The starting design is a nanobody of 122 residues, modelled against the phosphocarrier protein HPr.

Target sequence: MSEANGQPLVRELPILNKKGLHARASAKFVQTVENFPDAEVKVTRNGETVHGSSIMGLMMLSAGIGSSITVETSGAQAAEAMAAIEALLADRFHEEE

Starting nanobody: QVQLQESGGGLVQAGGSLRLSCAASGTIVSINEMGWYRQAPGKEREFVATINKSGRTYYADSVKGRFTISRDNAKNTVYLQMNSLKPEDTAVYYCAVLVRSYGSGGGDVLYWGQGTQVTVSS

Predicted complex (target, then binder):
């Protein structure tokens, strides 16, 4: 049984780490997303949407501290993926600042 | 230091095909994600396709089914097979690679190629 028609979850999440979505933070985002193979993740900033599994795509959003990104999760693990992403961003991508 | 060498661009009639290549060389420890972006005159650079180190691919909707990205890890080379080309595909195509190199400070660095012109005539 697939969750074929579950509505996507959409959240606007602030960027709280000093360096924002630089290469290392973007890699941690992708690692988090990859823990949820039954979820699809899309990330939007300033009208540009990228796949949450693309490090290059996330970096290209140029999201710095004080900005926000809109995260959409869908599929059977949408809620789990969203919760993990929220936790990661709230914890500043596990960076000292 | 990392250098990208792109090839395969040119002039082609609508409906035709081209294959772009981009080889990365230099002080490379590993290559993570590789991809292609394009920029038409007067427009912003746009995403075309990426392929990560495990081989998973992502495509822009405008090219799905017509373009295929692939990589040869032994040669540090990424390819873009472009079939069923349309005048709308006319742009400068840029290779982009995310590279860990010696002395990079512990993180991957995004490198861009010089770009290769693709022109599709009607």
């Amino acid at each position: 049984m697939s969750e074929a028609n579950g509505q996507p979850l959409v959240r606007e999440l602030p960027i709280l780490n000093k360096k924002g979505l630089h290469a290392r933070a973007s890699a941690k985002f992708v690692q988090t997303v990859e823990n949820f193979p039954d979820a699809e993740v899309k990330v939007t900033r300033n009208g540009e949407t990228v796949h949450g599994s693309s490090i290059m795509g996330l970096m290209m959003l140029s999201a710095g501290i004080g900005s926000s990104i809109t995260v959409e999760t869908s599929g059977a693990q949408a809620a789990e993926a969203m919760a993990a992403i929220e936790a990661l961003l709230a914890d500043r991508f596990h960076e000292e600042e | 230091q990392v250098q990208l060498q792109e090839s395969g661009g040119g002039l082609v009639q609508a409906g035709g095909s081209l294959r772009l290549s981009c080889a990365a060389s230099g002080t490379i420890v590993s290559i993570n994600e590789m991809g292609w972006y394009r920029q038409a005159p007067g427009k912003e650079r746009e995403f075309v396709a990426t392929i990560n180190k495990s081989g998973r691919t992502y495509y822009a909707d405008s090219v799905k089914g017509r373009f295929t990205i692939s990589r040869d890890n032994a040669k540090n080379t990424v390819y873009l097979q472009m079939n069923s080309l349309k005048p709308e595909d006319t742009a400068v195509y840029y290779c982009a690679v995310l590279v860990r190199s010696y002395g990079s400070g512990g993180g991957d660095v995004l490198y861009w190629g010089q770009g290769t012109q693709v022109t599709v005539s009607s």

Numbering runs sequentially along each chain, and target residues carry the prefix HPr. The nanobody sits over a helical, hydrophobic patch: Y37, A96, L98, L110 and W112 share HPr I55, M56, M59 and M60 between them. In CDR1, E33 hydrogen-bonds to HPr S54 and the backbone of HPr I55 and M56, while Y58 in CDR2 rests on HPr H51 and S53. All structures and effects described here are computed, and none has been confirmed by experiment. Each mutant is built on, and compared with, the baseline, meaning the best design so far.

Y58N+L98V+R100I is predicted to outperform the starting design and becomes the baseline. N58 stays against HPr H51 and adds hydrogen bonds to HPr S53, which the tyrosine only leaned on. V98 keeps HPr I55 and M59 and also reaches HPr M56. I100 settles on HPr A23, a nonpolar partner, where the arginine had no stable contact. Any of these could contribute.

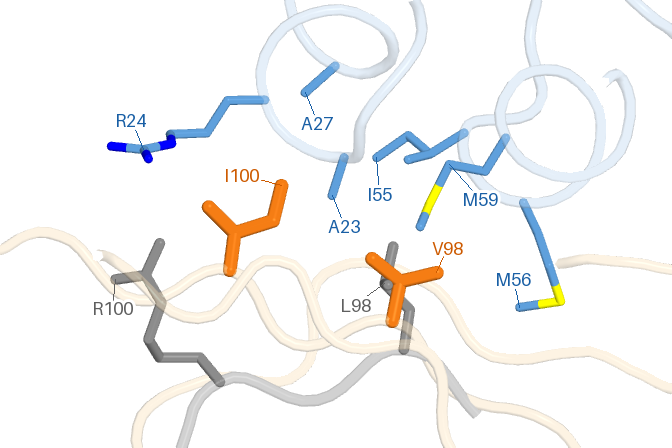
L98V and R100I near HPr A23, I55, M56 and M59, with old side chains gray, new ones orange and target residues blue. Each close-up shows one of several predicted models, with close polar atoms joined by dashes; some don't hold up in repeat predictions, and the text doesn't count them.

Predicted binding worsens with D108E+L110I. E108 reaches HPr A23, where the aspartate had no lasting contact, and I110 adds HPr M59 to the leucine's HPr M56. V98 loses HPr M59, however, so that methionine may simply have changed partners.

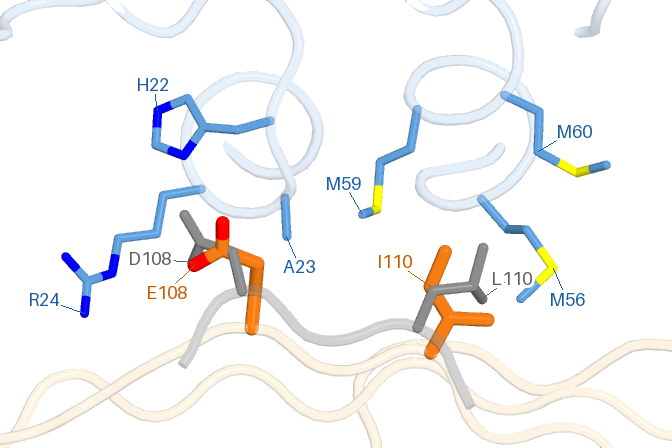
L110I and D108E near HPr A23, R24, M56 and M59.

S101E+G103F probably leaves the binder holding HPr about as tightly in the model, and the baseline is retained. Both CDR3 positions only graze HPr R24 before and after, so neither the acid nor the ring finds a real partner. V98 loses HPr M59 here too, suggesting that this loss alone costs little.

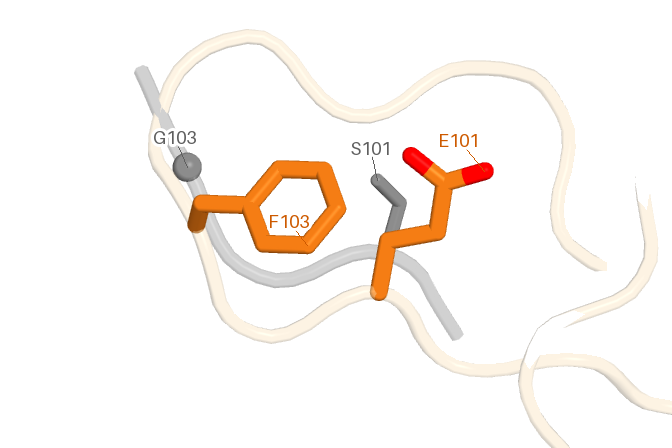
S101E and G103F, with no target residue near enough to draw.

Y59V+A96Q is predicted to underperform the baseline. Position 59 only brushes HPr H51 either way. Q96 touches HPr M56 as the alanine did, but E33 and V98 no longer pack against that methionine. New contacts elsewhere, including a hydrogen bond from the binder's S54 to HPr E34, do not compensate. The longer side chain may disturb the fit around HPr M56.

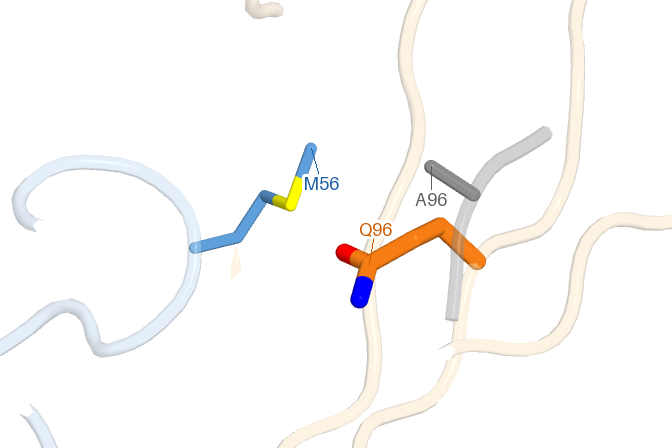
A96Q beside HPr M56.

With A96L+I100W, computed binding worsens sharply. L96 still meets HPr M56, whereas W100 gives up the isoleucine's hold on HPr A23 and finds no replacement. Excess bulk at either site is a plausible cause.

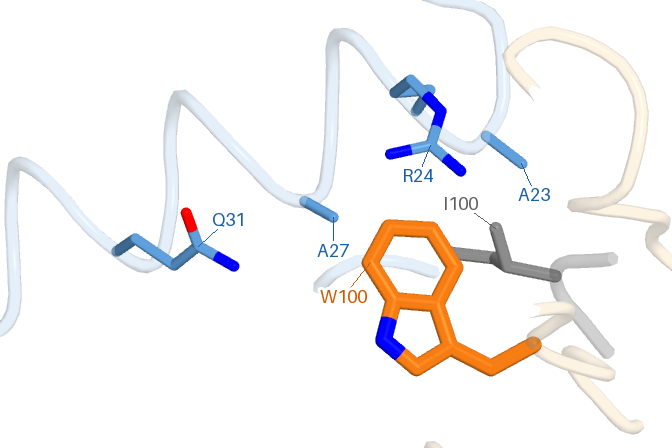
I100W near HPr A23, R24, A27 and Q31.

E33D+N58S+A96L probably leaves the binder much more weakly bound, and the model yields no reliable pose from which to read contacts. The shorter aspartate may fail to reach HPr S54 and the neighbouring backbone, and serine may not reproduce the bonds from N58 to HPr S53. A96L again accompanies a large drop, though never on its own.

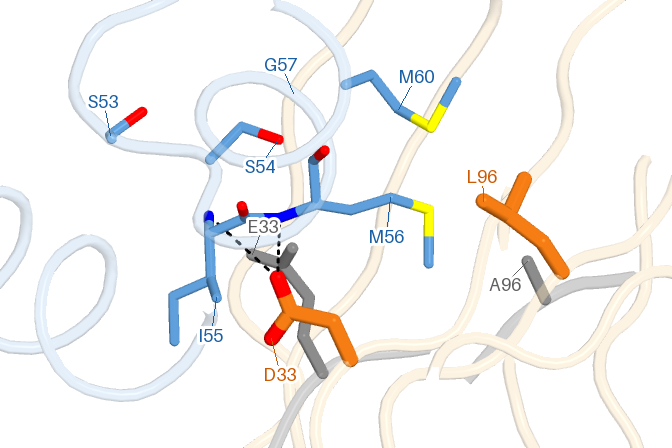
E33D and A96L near HPr S54, I55, M56 and M60.

G35V+R56S is predicted to fall far below the baseline. S56 loses the arginine's salt bridge to HPr E34 and its packing on HPr S53. V35 presses on HPr M56, which the glycine scarcely reached, while E33 loses its packing there and W112 shifts from HPr M60 to M56. Both the missing charge and crowding could matter.

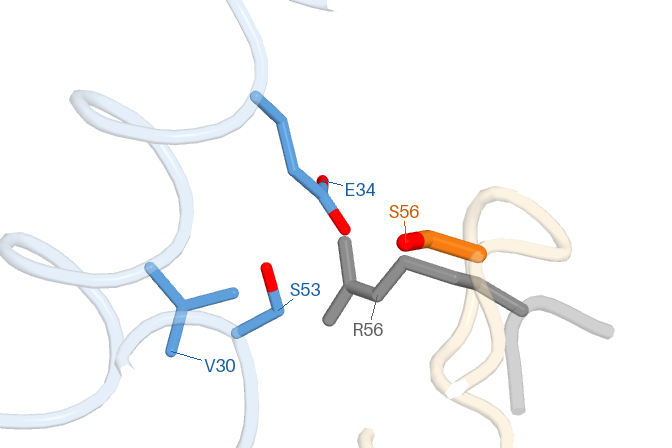
R56S near HPr V30, E34 and S53.

Predicted binding deteriorates greatly with V29F+G106S, and no dependable pose emerges. Neither original residue has a stable contact with HPr, so the contacts offer no explanation. An effect on the shape of CDR1 or CDR3 is possible.

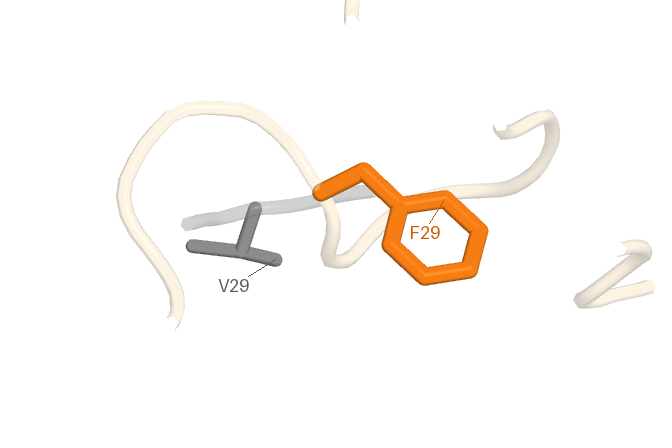
V29F laid onto the baseline's pose, with no target residue near enough to draw.

I28G+V109G probably tightens binding in the model, and both swaps enter the baseline. Position 28 stays clear of the target, and G109 comes only lightly against HPr A23 and M59, where the valine had no stable contact. Removing a side chain may let CDR3 settle closer, although I28G could also be responsible.

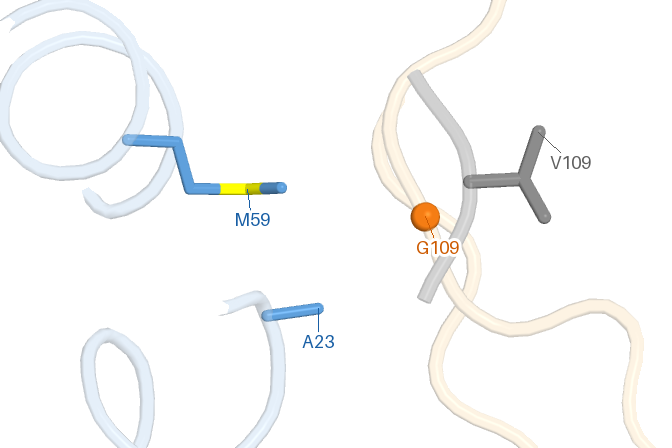
V109G near HPr A23 and M59.

Against this baseline, V99R+G109F is predicted to do worse. V99 had skimmed HPr A23, and G109 both HPr A23 and M59, but neither replacement keeps a stable contact. The larger side chains appear to add nothing to the interface.

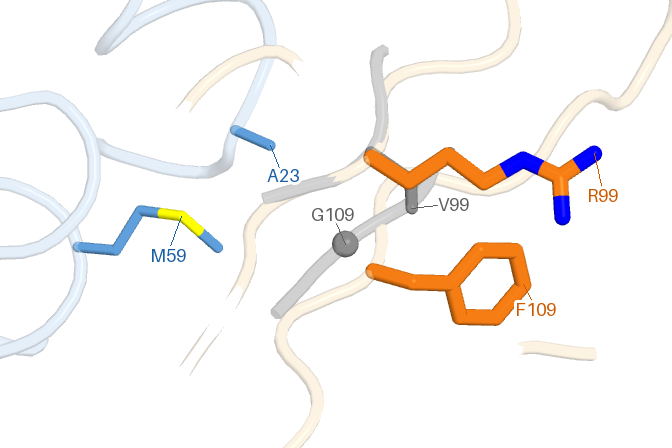
G109F and V99R near HPr A23 and M59.

With Y59F+V98N, modelled binding worsens greatly and the complex cannot be placed with confidence. Y59 was marginal, just reaching HPr H51, whereas V98 lay among HPr I55, M56 and M59. A polar amide in that hydrophobic cluster is the likelier cause, since it would shed water without finding good hydrogen-bond partners.

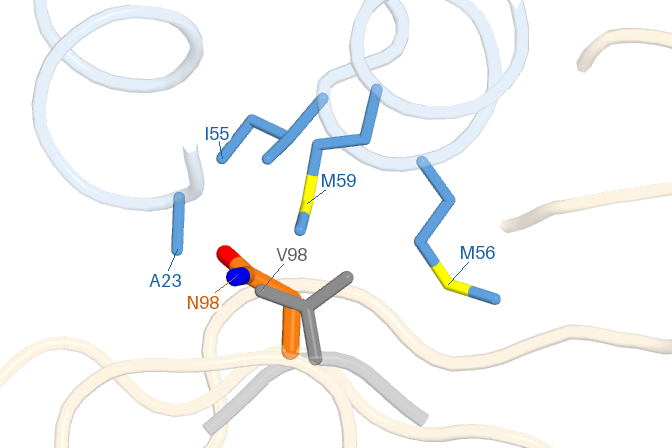
V98N near HPr I55, M56 and M59.

N58D+G109S probably loosens the binder's predicted hold. D58 stays against HPr H51 and hydrogen-bonds to it in place of HPr S53. S109 remains close to HPr A23 but not M59. Elsewhere, N52 loses a hydrogen bond to HPr E34, and D108 loses the salt bridge it makes with HPr R24 in this baseline, which may reflect a shift in CDR3.

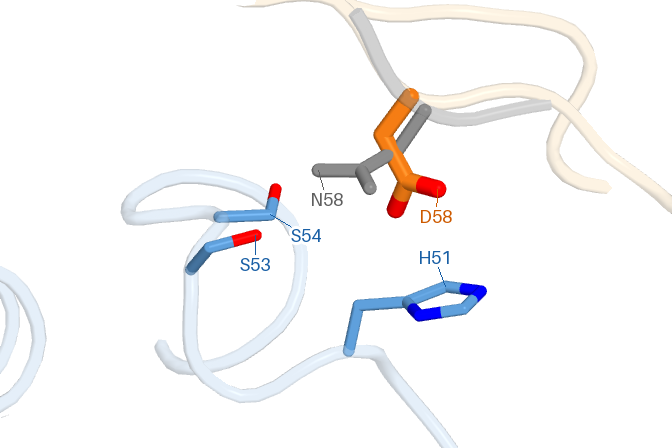
N58D near HPr H51, S53 and S54.

V98A+L110F is expected to underperform the baseline. A98 keeps HPr I55 and M56 but falls short of HPr M59. F110 covers HPr M56, M59 and M60, as the leucine by now already does, and I100 gains HPr A27. The patch may be less snugly filled with its bulk redistributed.

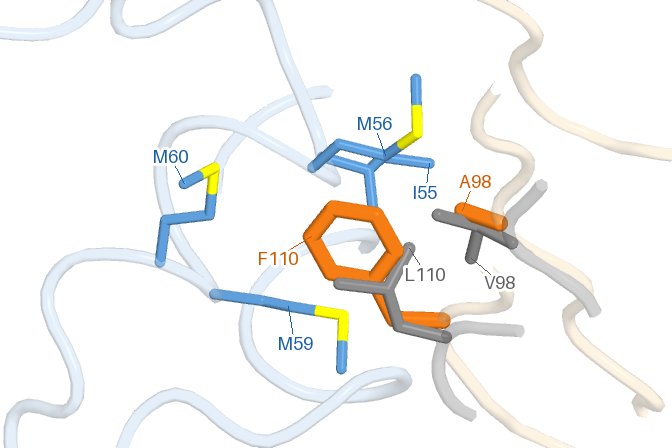
L110F and V98A near HPr I55, M56, M59 and M60.

Computed binding declines with T50Y+V99I+G109M. Y50 exchanges the threonine's contact with HPr M56 for HPr H51, S53 and S54, and hydrogen-bonds to HPr S53 while N58 ceases to. I99 drifts from HPr A23, M109 only skims HPr A23 and R24, and V98 loses HPr M59. Although I100 and Y102 gain packing, these peripheral additions seem not to repay the losses at the methionines.

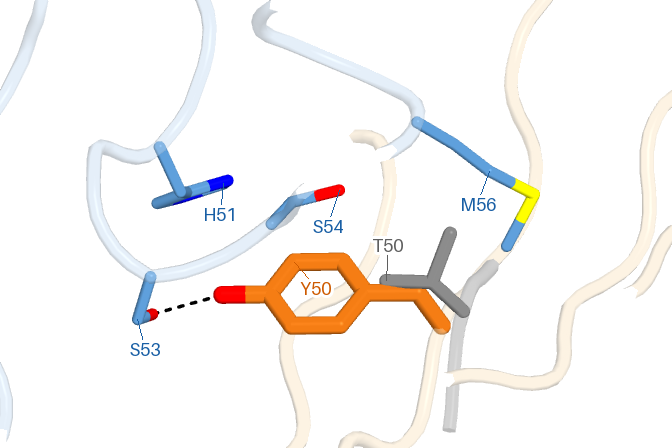
T50Y near HPr H51, S53, S54 and M56.

G35V+V99Y+D108N probably leaves binding far weaker in the model. Neutral N108 lies against HPr A23 instead of forming the salt bridge with HPr R24, and Y99 loses the valine's light touch on HPr A23. V35 again presses on HPr M56, while T50, V98 and Y37 lose HPr M56, M59 and M60 respectively, despite new hydrogen bonds from CDR2. Both mutants containing G35V fare very poorly, which suggests crowding, but each also removes a salt bridge.

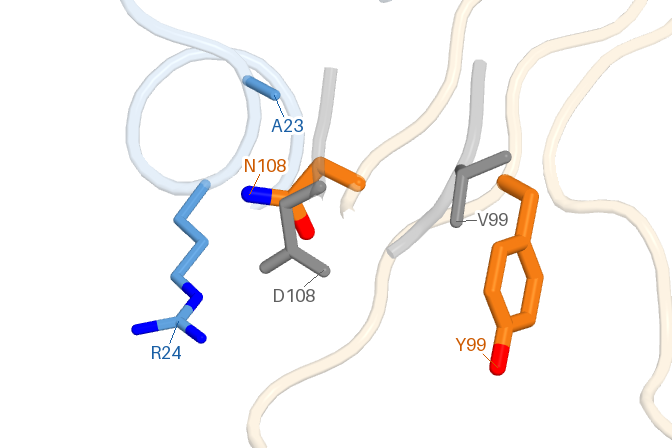
D108N and V99Y near HPr A23 and R24.

N58R+G106E is predicted to outperform the baseline, and both swaps are kept. R58 packs against HPr H51 and hydrogen-bonds to it instead of HPr S53, while position 106 remains without a stable contact. N52 loses its bond to HPr E34. The mutant containing N58D made the same exchanges and did worse, so these bonds alone do not explain the gain. The arginine's reach or charge may help, as may an indirect effect of E106.

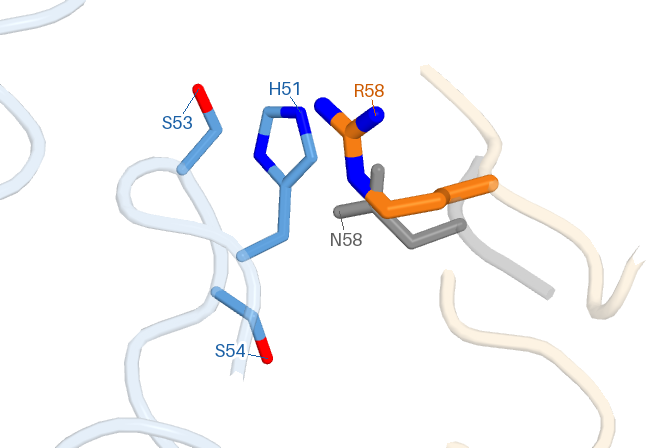
N58R near HPr H51, S53 and S54.

The best design overall is therefore I28G+Y58R+L98V+R100I+G106E+V109G, numbered from the starting nanobody. It has a confidently modelled interface and is predicted to bind far better than the start.

Final sequence: QVQLQESGGGLVQAGGSLRLSCAASGTGVSINEMGWYRQAPGKEREFVATINKSGRTRYADSVKGRFTISRDNAKNTVYLQMNSLKPEDTAVYYCAVVVISYGSGEGDGLYWGQGTQVTVSS

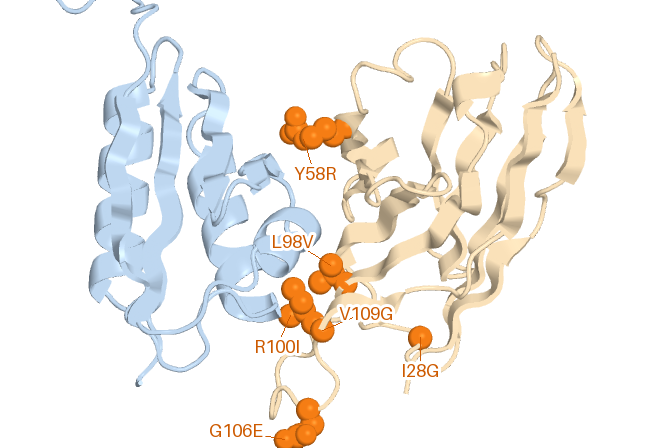
The final complex, with HPr pale blue, the nanobody pale orange and side chains that differ from the start as orange spheres.

Because every mutant combines swaps, preferences at single positions remain inferences. The predictions favor a close, nonpolar fit around HPr I55, M56, M59 and M60, supplied by valine at 98, leucine at 110 and the aromatic Y37 and W112, with small residues at 35, 50 and 96 leaving room for HPr M56. Around this core, they favor glutamate at 33 for HPr S54 and the adjacent backbone, arginine at 56 for HPr E34, and aspartate at 108 for HPr R24, to which the backbone of S101 also bonds. Arginine at 58 suits HPr H51, isoleucine at 100 suits HPr A23, and glycine is preferred at 109. They disfavor a polar or smaller residue at 98, added bulk at 35, 50, 96, 99 or 109, tryptophan at 100, and the removal of either salt bridge.